# Substitutions in an antibody Fv against a RelE/ParE family toxin

We began with an antibody Fv set against a largely helical face of a bacterial toxin from the RelE/ParE family of type II toxin-antitoxin systems.

The target: MKIIYKDTFVERFEKQLKYIAKNNPKSARKLKSELLQRIKSIPENPYLFRKSIYFENDSIRDLVHKGYTIVFRIHENQIELFGFIRFQEKPTD

The starting design: VH: QVQLQQSGSELVRPGASVKLSCKASGYYFLAADMHWVKQRPGQGLEWIGTIDPMLGVTYYDEKFKNKATLTVDTSSSTAFMQLSSLTSEDSAVYFCTRGDDGDGYSYEFEYWGQGTLVTVSA VL: QAVVTQESALTTSPGETVTLTCRSSTGAVGKGQYANWVQEKPDHFFTGLIGDTSNRFPGVPARFSGSLIGHKAALTITGAQTEDESVYFCALSSDNYHVFGGGTKLTVL

Computed backbone of the complex, before any changes:
Amino acid sequence: MKIIYKDTFVERFEKQLKYIAKNNPKSARKLKSELLQRIKSIPENPYLFRKSIYFENDSIRDLVHKGYTIVFRIHENQIELFGFIRFQEKPTD
Amino acid sequence: QVQLQQSGSELVRPGASVKLSCKASGYYFLAADMHWVKQRPGQGLEWIGTIDPMLGVTYYDEKFKNKATLTVDTSSSTAFMQLSSLTSEDSAVYFCTRGDDGDGYSYEFEYWGQGTLVTVSA
Amino acid sequence: QAVVTQESALTTSPGETVTLTCRSSTGAVGKGQYANWVQEKPDHFFTGLIGDTSNRFPGVPARFSGSLIGHKAALTITGAQTEDESVYFCALSSDNYHVFGGGTKLTVL
Repeated sequence: MKIIYKDTFVERFEKQLKYIAKNNPKSARKLKSELLQRIKSIPENPYLFRKSIYFENDSIRDLVHKGYTIVFRIHENQIELFGFIRFQEKPTD
Repeated sequence: QVQLQQSGSELVRPGASVKLSCKASGYYFLAADMHWVKQRPGQGLEWIGTIDPMLGVTYYDEKFKNKATLTVDTSSSTAFMQLSSLTSEDSAVYFCTRGDDGDGYSYEFEYWGQGTLVTVSA
Repeated sequence: QAVVTQESALTTSPGETVTLTCRSSTGAVGKGQYANWVQEKPDHFFTGLIGDTSNRFPGVPARFSGSLIGHKAALTITGAQTEDESVYFCALSSDNYHVFGGGTKLTVL
């Protein structure tokens, strides 16, 4: 399966990682690497990822990592990354 | 198809600077680190440095940290290396090369540019 | 920093198994340090063969394998072919820093 990086994902992903890198370049590089590694694993079994909590569509899934959510669509032979969301505040924190 | 297209050969004088380019295509440019490598005639390879094109973070071999400066232009998917204060020891072929676009710490030097010959001559 | 050492030259014959080695002056190749293997063909045509010590890149023939032998990285060609006559470079990588070996000229007679 081919991975497609939509502009709506790329722009948010880049912006967030650049924001982190201003004060923590090492942490930003680590997070970038971890997220990209998780993304590259999606095609192995894309339906093992949770159904997206943001959309009513069983083909849209969430990849959750360290308070970030990557939203992707499973479509034919493609994994389409189109969303990147930061959970900024939690009730218990 | 991953392609790394490098700029043409350079003939320059000692003490000058030169800026080499490497235009990338066929992959998510911001995902993979870009490396620069030097090869002098009849000698092996020397790693010069690496740039993370998304974050602008750079790493240099100690020998080159006052010689080379790595930059990118993300809008054109192009990496650059500027070499300063050129001497005859800087005469070499220079390559850009990248690793896998999924986990940039484990797979390095997978795809290579064609090289740029730099000749430093009085 | 580290010096990476490879055999300067090796000779083999078609159908034979040959092993190239790569060692670091700073100790064992292994956890925290990994090997990349690169082939140079005539006219400065470089291509990657192996990353992360043992992972063959797509399109690289199955006769090429990477491993650790003792404290060294190793590139093994099982059933060498005449087109495998090339220079092979090892690069050892750690913490975003990389060091190339001097390269091994492989002759296949």

Every structure and binding effect here came from computation, and none was measured. Antibody residues carry H: or L: for the heavy or light chain, numbered sequentially along each chain rather than by an antibody scheme. Residues without a prefix belong to the target.

The heavy chain made most of the contact. From CDR-H1, H:Tyr28 lay against Tyr5 and Val10, and H:Ala31 against Leu36. From CDR-H2, H:Met54 and H:Leu55 covered a patch around Leu17. Arg29 formed salt bridges with H:Asp33 and H:Asp52 and hydrogen bonds with H:Tyr59 and L:Asn96, while CDR-H3 reached toward Ser33, Gln37 and Lys40.

Each trial was built on and compared with the best design so far, which we'll call the template.

## Trial 1: H:Tyr105Phe

The H:Tyr105Phe variant was predicted to be about neutral for affinity. In CDR-H3, the tyrosine had hydrogen-bonded to the backbone of Arg29 and rested against Ser33. Phenylalanine, lacking the hydroxyl, kept no consistent contact with the target. Those interactions apparently added little, and the template stayed as it was.

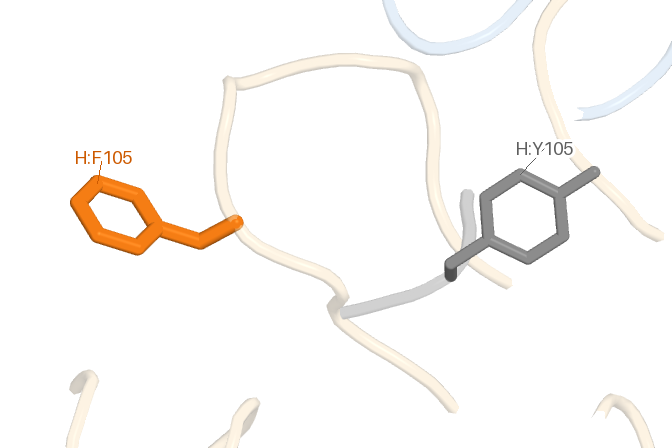
H:Tyr105Phe, with the old binder laid onto the new pose, the old side chain gray and the new one orange; target residues, blue in these close-ups, are too distant to be drawn here. Here and below, any dashes link polar atoms that lie close in one sampled model; a bond that most other predictions lack is treated as absent in the text.

## Trial 2: H:Asp33Glu + H:Tyr59Met

After H:Asp33Glu + H:Tyr59Met, predicted binding was sharply reduced. The longer glutamate still paired with Arg29, and methionine still lay against it, but the tyrosine's hydrogen bond was gone. So was the salt bridge from H:Asp52 to that arginine. Keeping the charge evidently wasn't enough to preserve this network, although we can't divide the blame between the substitutions.

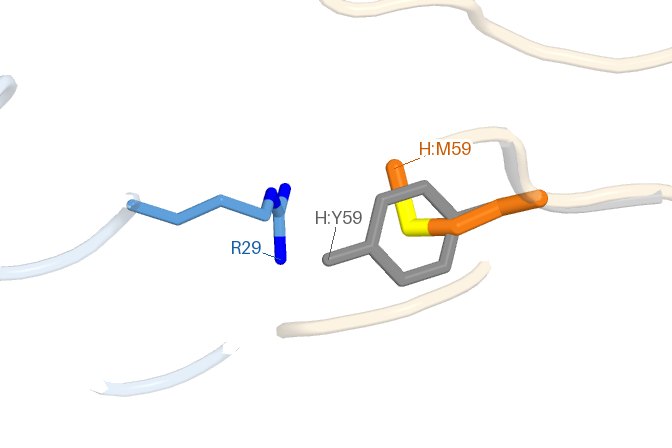
H:Tyr59Met beside target Arg29.

## Trial 3: H:Ala31Leu + H:Leu55Tyr

For H:Ala31Leu + H:Leu55Tyr, the model expected binding to fall. Leucine at H:31 extended the alanine's contact with Leu36 to Tyr5 and Phe13. Tyrosine at H:55 kept Leu17, Lys18, Ala28 and Arg29, reached Ala21, and hydrogen-bonded to the backbone of Ala28. Meanwhile, H:Val57 lost touch with Arg29. The added bulk may have unsettled its neighbors, but the contacts don't clearly explain the decline.

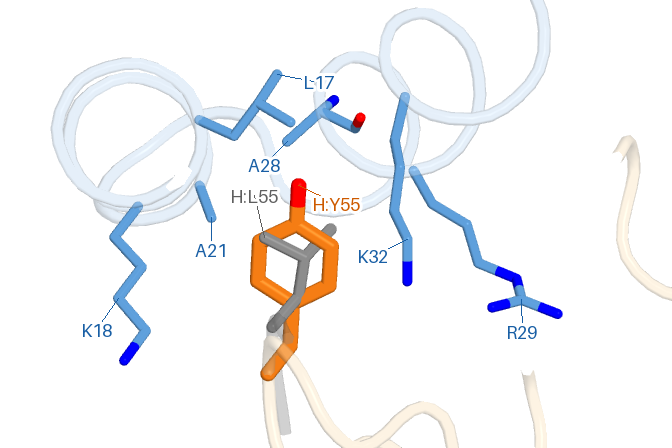
H:Leu55Tyr among target Leu17, Lys18, Ala21, Ala28, Arg29 and Lys32.

## Trial 4: L:Asn96Tyr

L:Asn96Tyr was predicted to be unfavorable for binding. This CDR-L3 asparagine had hydrogen-bonded to Arg29, whereas tyrosine merely packed against it. Aromatic rings can be good partners for arginine, but here the compact amide seemed better placed to serve the guanidinium group.

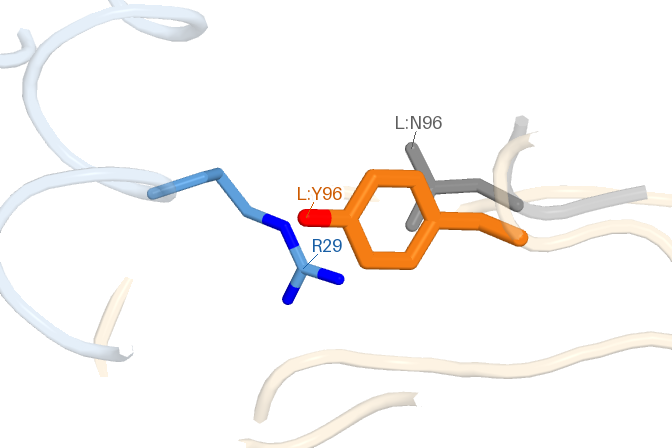
L:Asn96Tyr beside target Arg29.

## Trial 5: H:Tyr28Gly

The H:Tyr28Gly variant was expected to bind far more weakly than the template. The ring had covered Tyr5, on a strand, and Val10, on a helix. With glycine, the complex could not be modelled with confidence. Removing the side chain presumably cost a hydrophobic anchor, and may also have loosened CDR-H1.

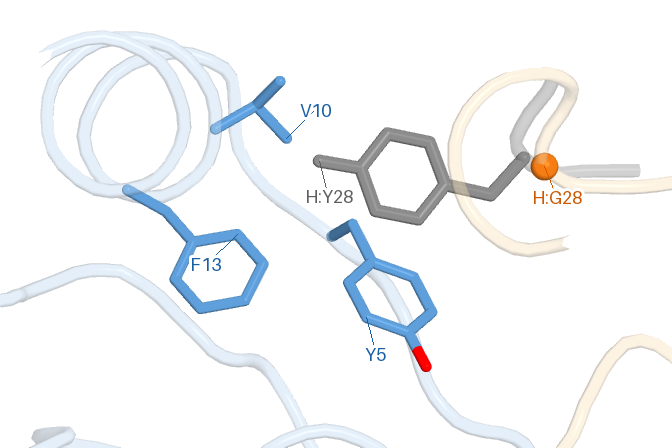
H:Tyr28Gly with target Tyr5, Val10 and Phe13.

## Trial 6: H:Tyr28Phe

H:Tyr28Phe was predicted to strengthen binding to the target. Phenylalanine retained Tyr5 and Val10 and also reached Leu36. A plausible reading is that this nonpolar patch suited a ring without a hydroxyl, which is costly to bury unpaired. This design became the template.

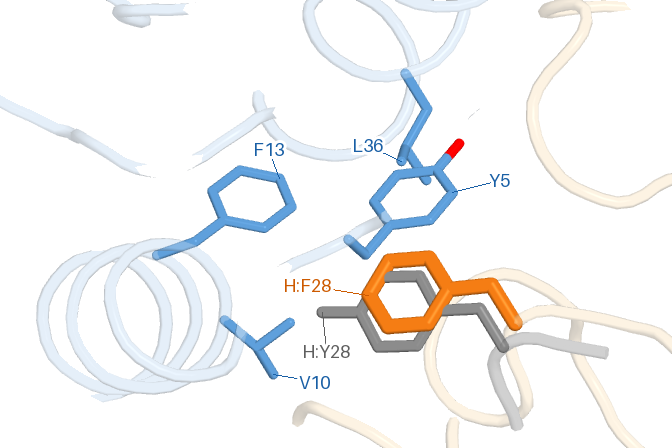
H:Tyr28Phe with target Tyr5, Val10, Phe13 and Leu36.

## Trial 7: H:Phe28Ile + H:Asp101Gln

The H:Phe28Ile + H:Asp101Gln variant was computed to lower affinity greatly. Isoleucine kept Tyr5 but exchanged Val10 and Leu36 for Phe9, Phe13 and Glu14. Neutral glutamine gave up the aspartate's salt bridge to Lys40 and only grazed the target.

The whole pose shifted. The backbone at H:Phe29 and H:Leu30 now bonded to Glu14, while H:Leu30 and H:Asp52 lost their bonds to Lys32, and H:Asp33 its bridge to Arg29. Either substitution could have started that movement.

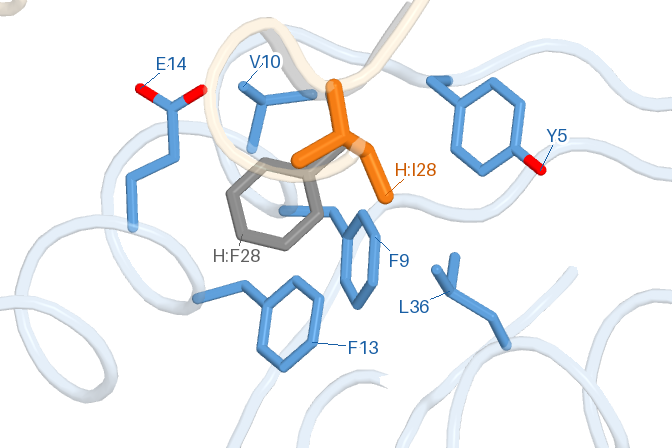
H:Phe28Ile with target Tyr5, Phe9, Val10, Phe13, Glu14 and Leu36, the old binder laid onto the new pose.

## Trial 8: H:Asp52Val + H:Gly102Glu

Modelled binding after H:Asp52Val + H:Gly102Glu was much reduced. The aspartate had bridged both Arg29 and Lys32, and valine could only rest against Lys32. At H:102, glycine's backbone hydrogen bond with Gln37 gave way to a glutamate that scarcely reached Lys40.

H:Asp33 picked up a bridge to Lys32, but H:Leu30 lost its backbone bond there, and H:Met54 and H:Leu55 slipped off Glu14 and Lys18, respectively. Removing an acid from between basic residues is a likely cause, though it wasn't tested alone.

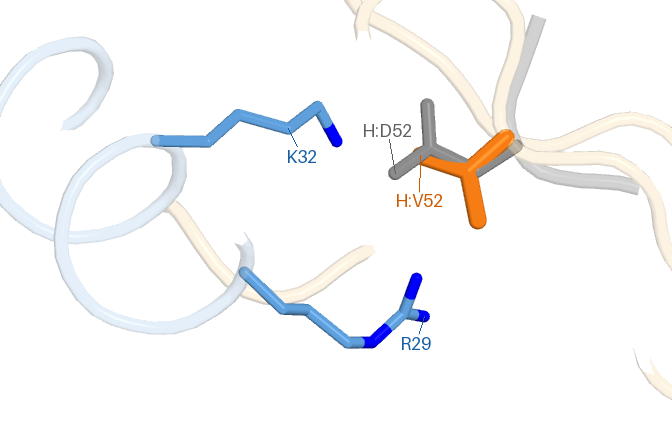
H:Asp52Val with target Arg29 and Lys32.

## Trial 9: H:Asp100Glu + H:Asp103Pro

For H:Asp100Glu + H:Asp103Pro, the model expected binding to rise. H:Asp100 had bridged to Lys40 in the starting design but had no lasting contact in the current template. The longer glutamate made that bridge, while H:Asp101 lost its own. Proline replaced an aspartate that had only brushed Gln37 and Lys40, and settled against Lys40 and Ser41.

Since the salt bridge essentially changed hands, the gain may have come from proline's packing or its stiffening of the loop, though neither substitution was isolated. Both entered the template.

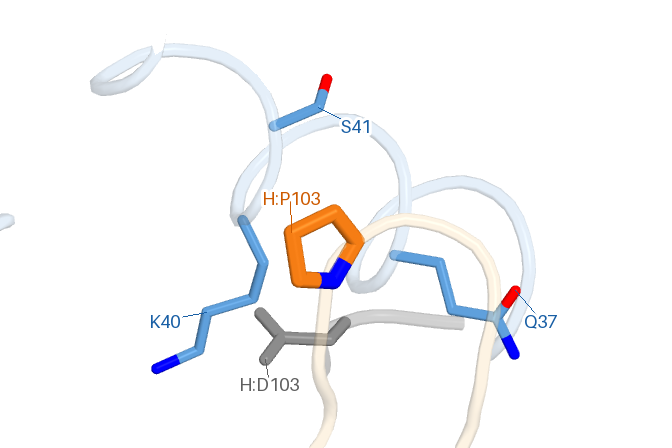
H:Asp103Pro with target Gln37, Lys40 and Ser41, the old binder laid onto the new pose.

## Trial 10: H:Asp52Tyr + H:Tyr105Glu

H:Asp52Tyr + H:Tyr105Glu was predicted to be highly unfavorable for binding. In the template, H:Asp52 paired with Arg29 and Lys32, and H:Tyr105 now had a backbone hydrogen bond to Gln37. The variant yielded no reliable pose, so we can't describe its contacts. As with valine, the charge at H:52 had been removed, and as before, a second substitution clouded the attribution.

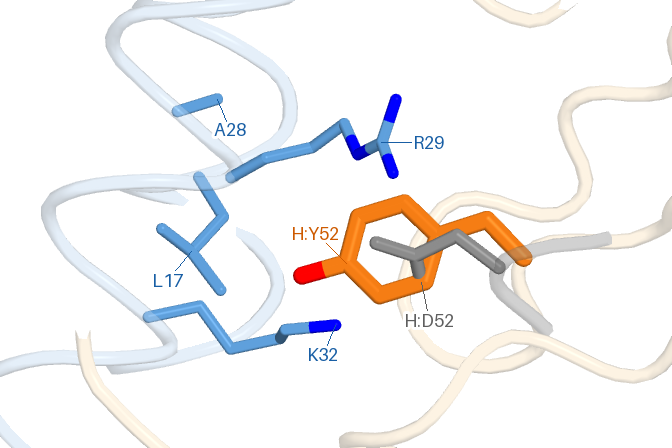
H:Asp52Tyr with target Leu17, Ala28, Arg29 and Lys32.

## Trial 11: H:Asp33Tyr + H:Gly102Asp

The H:Asp33Tyr + H:Gly102Asp variant was expected to show far weaker binding than the template. It replaced an acid paired with Arg29 by a bulky neutral ring, and put a charge where glycine had lightly touched Gln37 and Lys40. Again the placement of the antibody was uncertain. Disrupting the arginine's surroundings could account for this, but the new aspartate may have contributed.

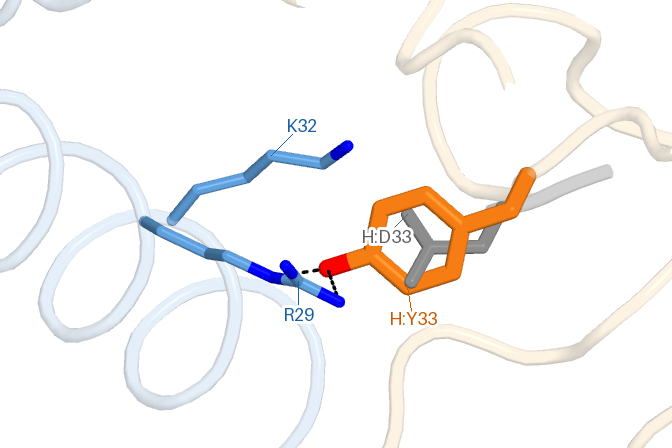
H:Asp33Tyr with target Arg29 and Lys32.

## Trial 12: H:Gly102Phe + H:Tyr105Gly

H:Gly102Phe + H:Tyr105Gly strengthened predicted binding. Where glycine had made only glancing contact, phenylalanine lay across Ser33, Leu36 and Gln37. The new glycine at H:105 gave up the backbone bond to Gln37 and made no persistent contact. The Lys40 salt bridge passed from H:Glu100 back to H:Asp101, which also packed against the lysine.

In effect, the loop's aromatic ring had moved to a spot where it could cover the helix, perhaps helped by the room and flexibility that glycine provided. The pair was carried forward together.

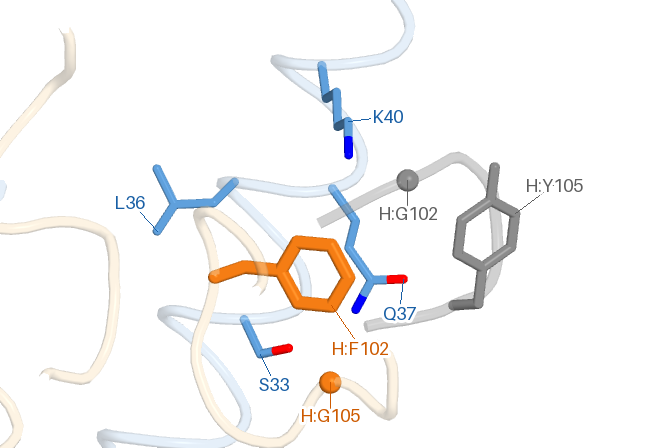
H:Gly102Phe + H:Tyr105Gly with target Ser33, Leu36, Gln37 and Lys40, the old binder laid onto the new pose.

## Trial 13: H:Leu55Tyr

On its own, H:Leu55Tyr was computed to be a strongly affinity-reducing change. As in trial 3, tyrosine gained Ala21 and a hydrogen bond to the backbone of Ala28, and H:Val57 came away from Arg29. This time H:55 also lost Lys32, and farther off, H:Asp101 stopped packing against Lys40 and H:Phe102 against Ser33.

CDR-H1 gained contacts with Phe9, Phe13 and Glu14, apparently without making up the difference. The larger ring probably altered how the antibody sat, so a substitution that looked attractive locally carried a cost across the interface.

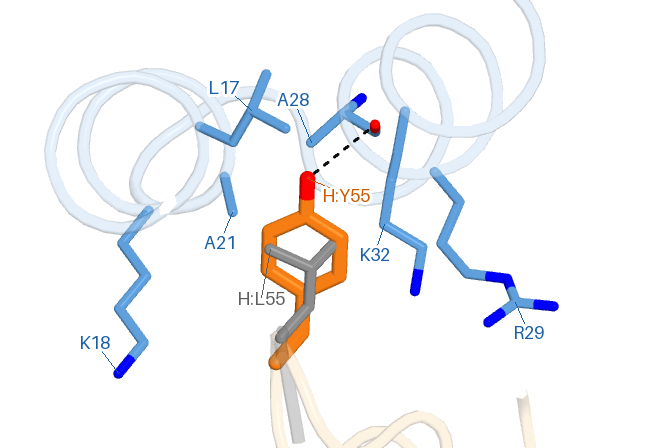
H:Leu55Tyr with target Leu17, Lys18, Ala21, Ala28, Arg29 and Lys32.

## Trial 14: H:Asp101Ser + H:Pro103Ser

After H:Asp101Ser + H:Pro103Ser, predicted binding was reduced. Serine at H:101 kept neither the salt bridge nor the packing with Lys40. The proline, which in this template sat against Lys32 and Ser33 with a backbone hydrogen bond to Ser33, gave way to a serine that hardly met the target. Lost charge pairing and a looser loop are both reasonable explanations.

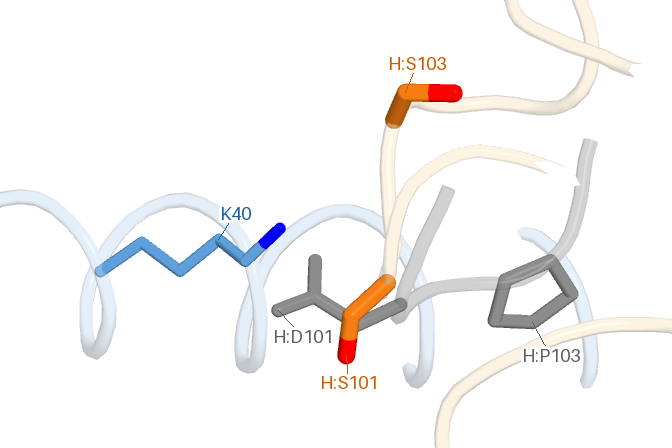
H:Asp101Ser + H:Pro103Ser with target Lys40, the old binder laid onto the new pose.

## Trial 15: H:Asp33Gln + H:Val57Leu

For H:Asp33Gln + H:Val57Leu, the model expected binding to fall steeply. Glutamine made only faint contact with Arg29 in place of a salt bridge, and leucine touched Pro25 instead of the arginine. H:Asp52 also lost its bridge to Arg29, and H:Tyr59 its packing there. H:Glu100 regained a bridge to Lys40 as H:Asp101 lost its packing, but that seemingly did little to offset the unravelling around the arginine.

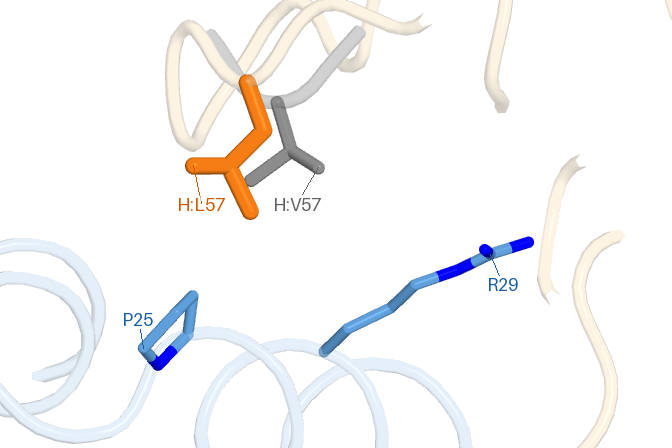
H:Val57Leu with target Pro25 and Arg29.

## Trial 16: H:Phe102Lys + H:Pro103Gly

H:Phe102Lys + H:Pro103Gly was predicted to be unfavorable for binding. Lysine abandoned the ring's contacts with Ser33, Leu36 and Gln37 and lay against Lys40, a like charge. Glycine only skimmed the helix where proline had packed, although H:Gly104 formed a backbone hydrogen bond to Ser33. The pair probably sacrificed both nonpolar coverage and loop rigidity.

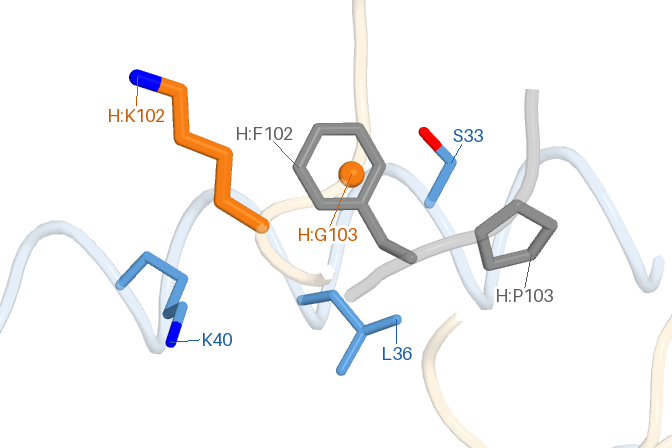
H:Phe102Lys + H:Pro103Gly with target Ser33, Leu36 and Lys40, the old binder laid onto the new pose.

## The final design

The best design was the one from trial 12, carrying H:Tyr28Phe + H:Asp100Glu + H:Gly102Phe + H:Asp103Pro + H:Tyr105Gly. It was predicted to bind far better than the start, and its interface was modelled with confidence.

Its sequence: VH: QVQLQQSGSELVRPGASVKLSCKASGYFFLAADMHWVKQRPGQGLEWIGTIDPMLGVTYYDEKFKNKATLTVDTSSSTAFMQLSSLTSEDSAVYFCTRGEDFPGGSYEFEYWGQGTLVTVSA VL: QAVVTQESALTTSPGETVTLTCRSSTGAVGKGQYANWVQEKPDHFFTGLIGDTSNRFPGVPARFSGSLIGHKAALTITGAQTEDESVYFCALSSDNYHVFGGGTKLTVL

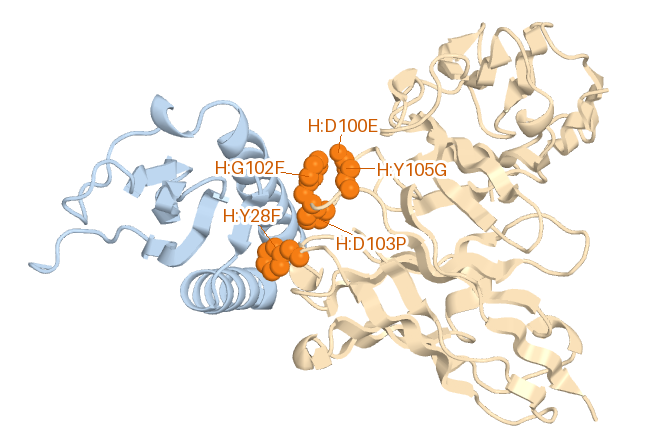
The whole final complex, with the target pale blue, the binder pale orange and the side chains that differ from the start shown as orange spheres.

## What this target wants from a binder

The predictions favored short acids at H:33 and H:52, facing Arg29 and, for H:52, Lys32 as well. H:Val57, H:Tyr59 and L:Asn96 completed the arginine's surroundings. Every variant that altered either aspartate fared far worse, though each carried a second substitution.

On the nonpolar surface, they favored phenylalanine at H:28, against Tyr5, Val10 and Leu36, and leucine over tyrosine at H:55, beside the untested H:Met54. In CDR-H3, the preferred combination was an acid within reach of Lys40, phenylalanine at H:102 over Leu36, and proline at H:103, with no need for tyrosine at H:105.

The changes to avoid, by these predictions, were stripping the ring from H:28, adding bulk at H:55 and trading away polar partners of Arg29. Charged residues at H:102 also appeared only in pairs that fared worse. Extra contacts were a poor guide when they came at the expense of the hold on Arg29 and Lys32.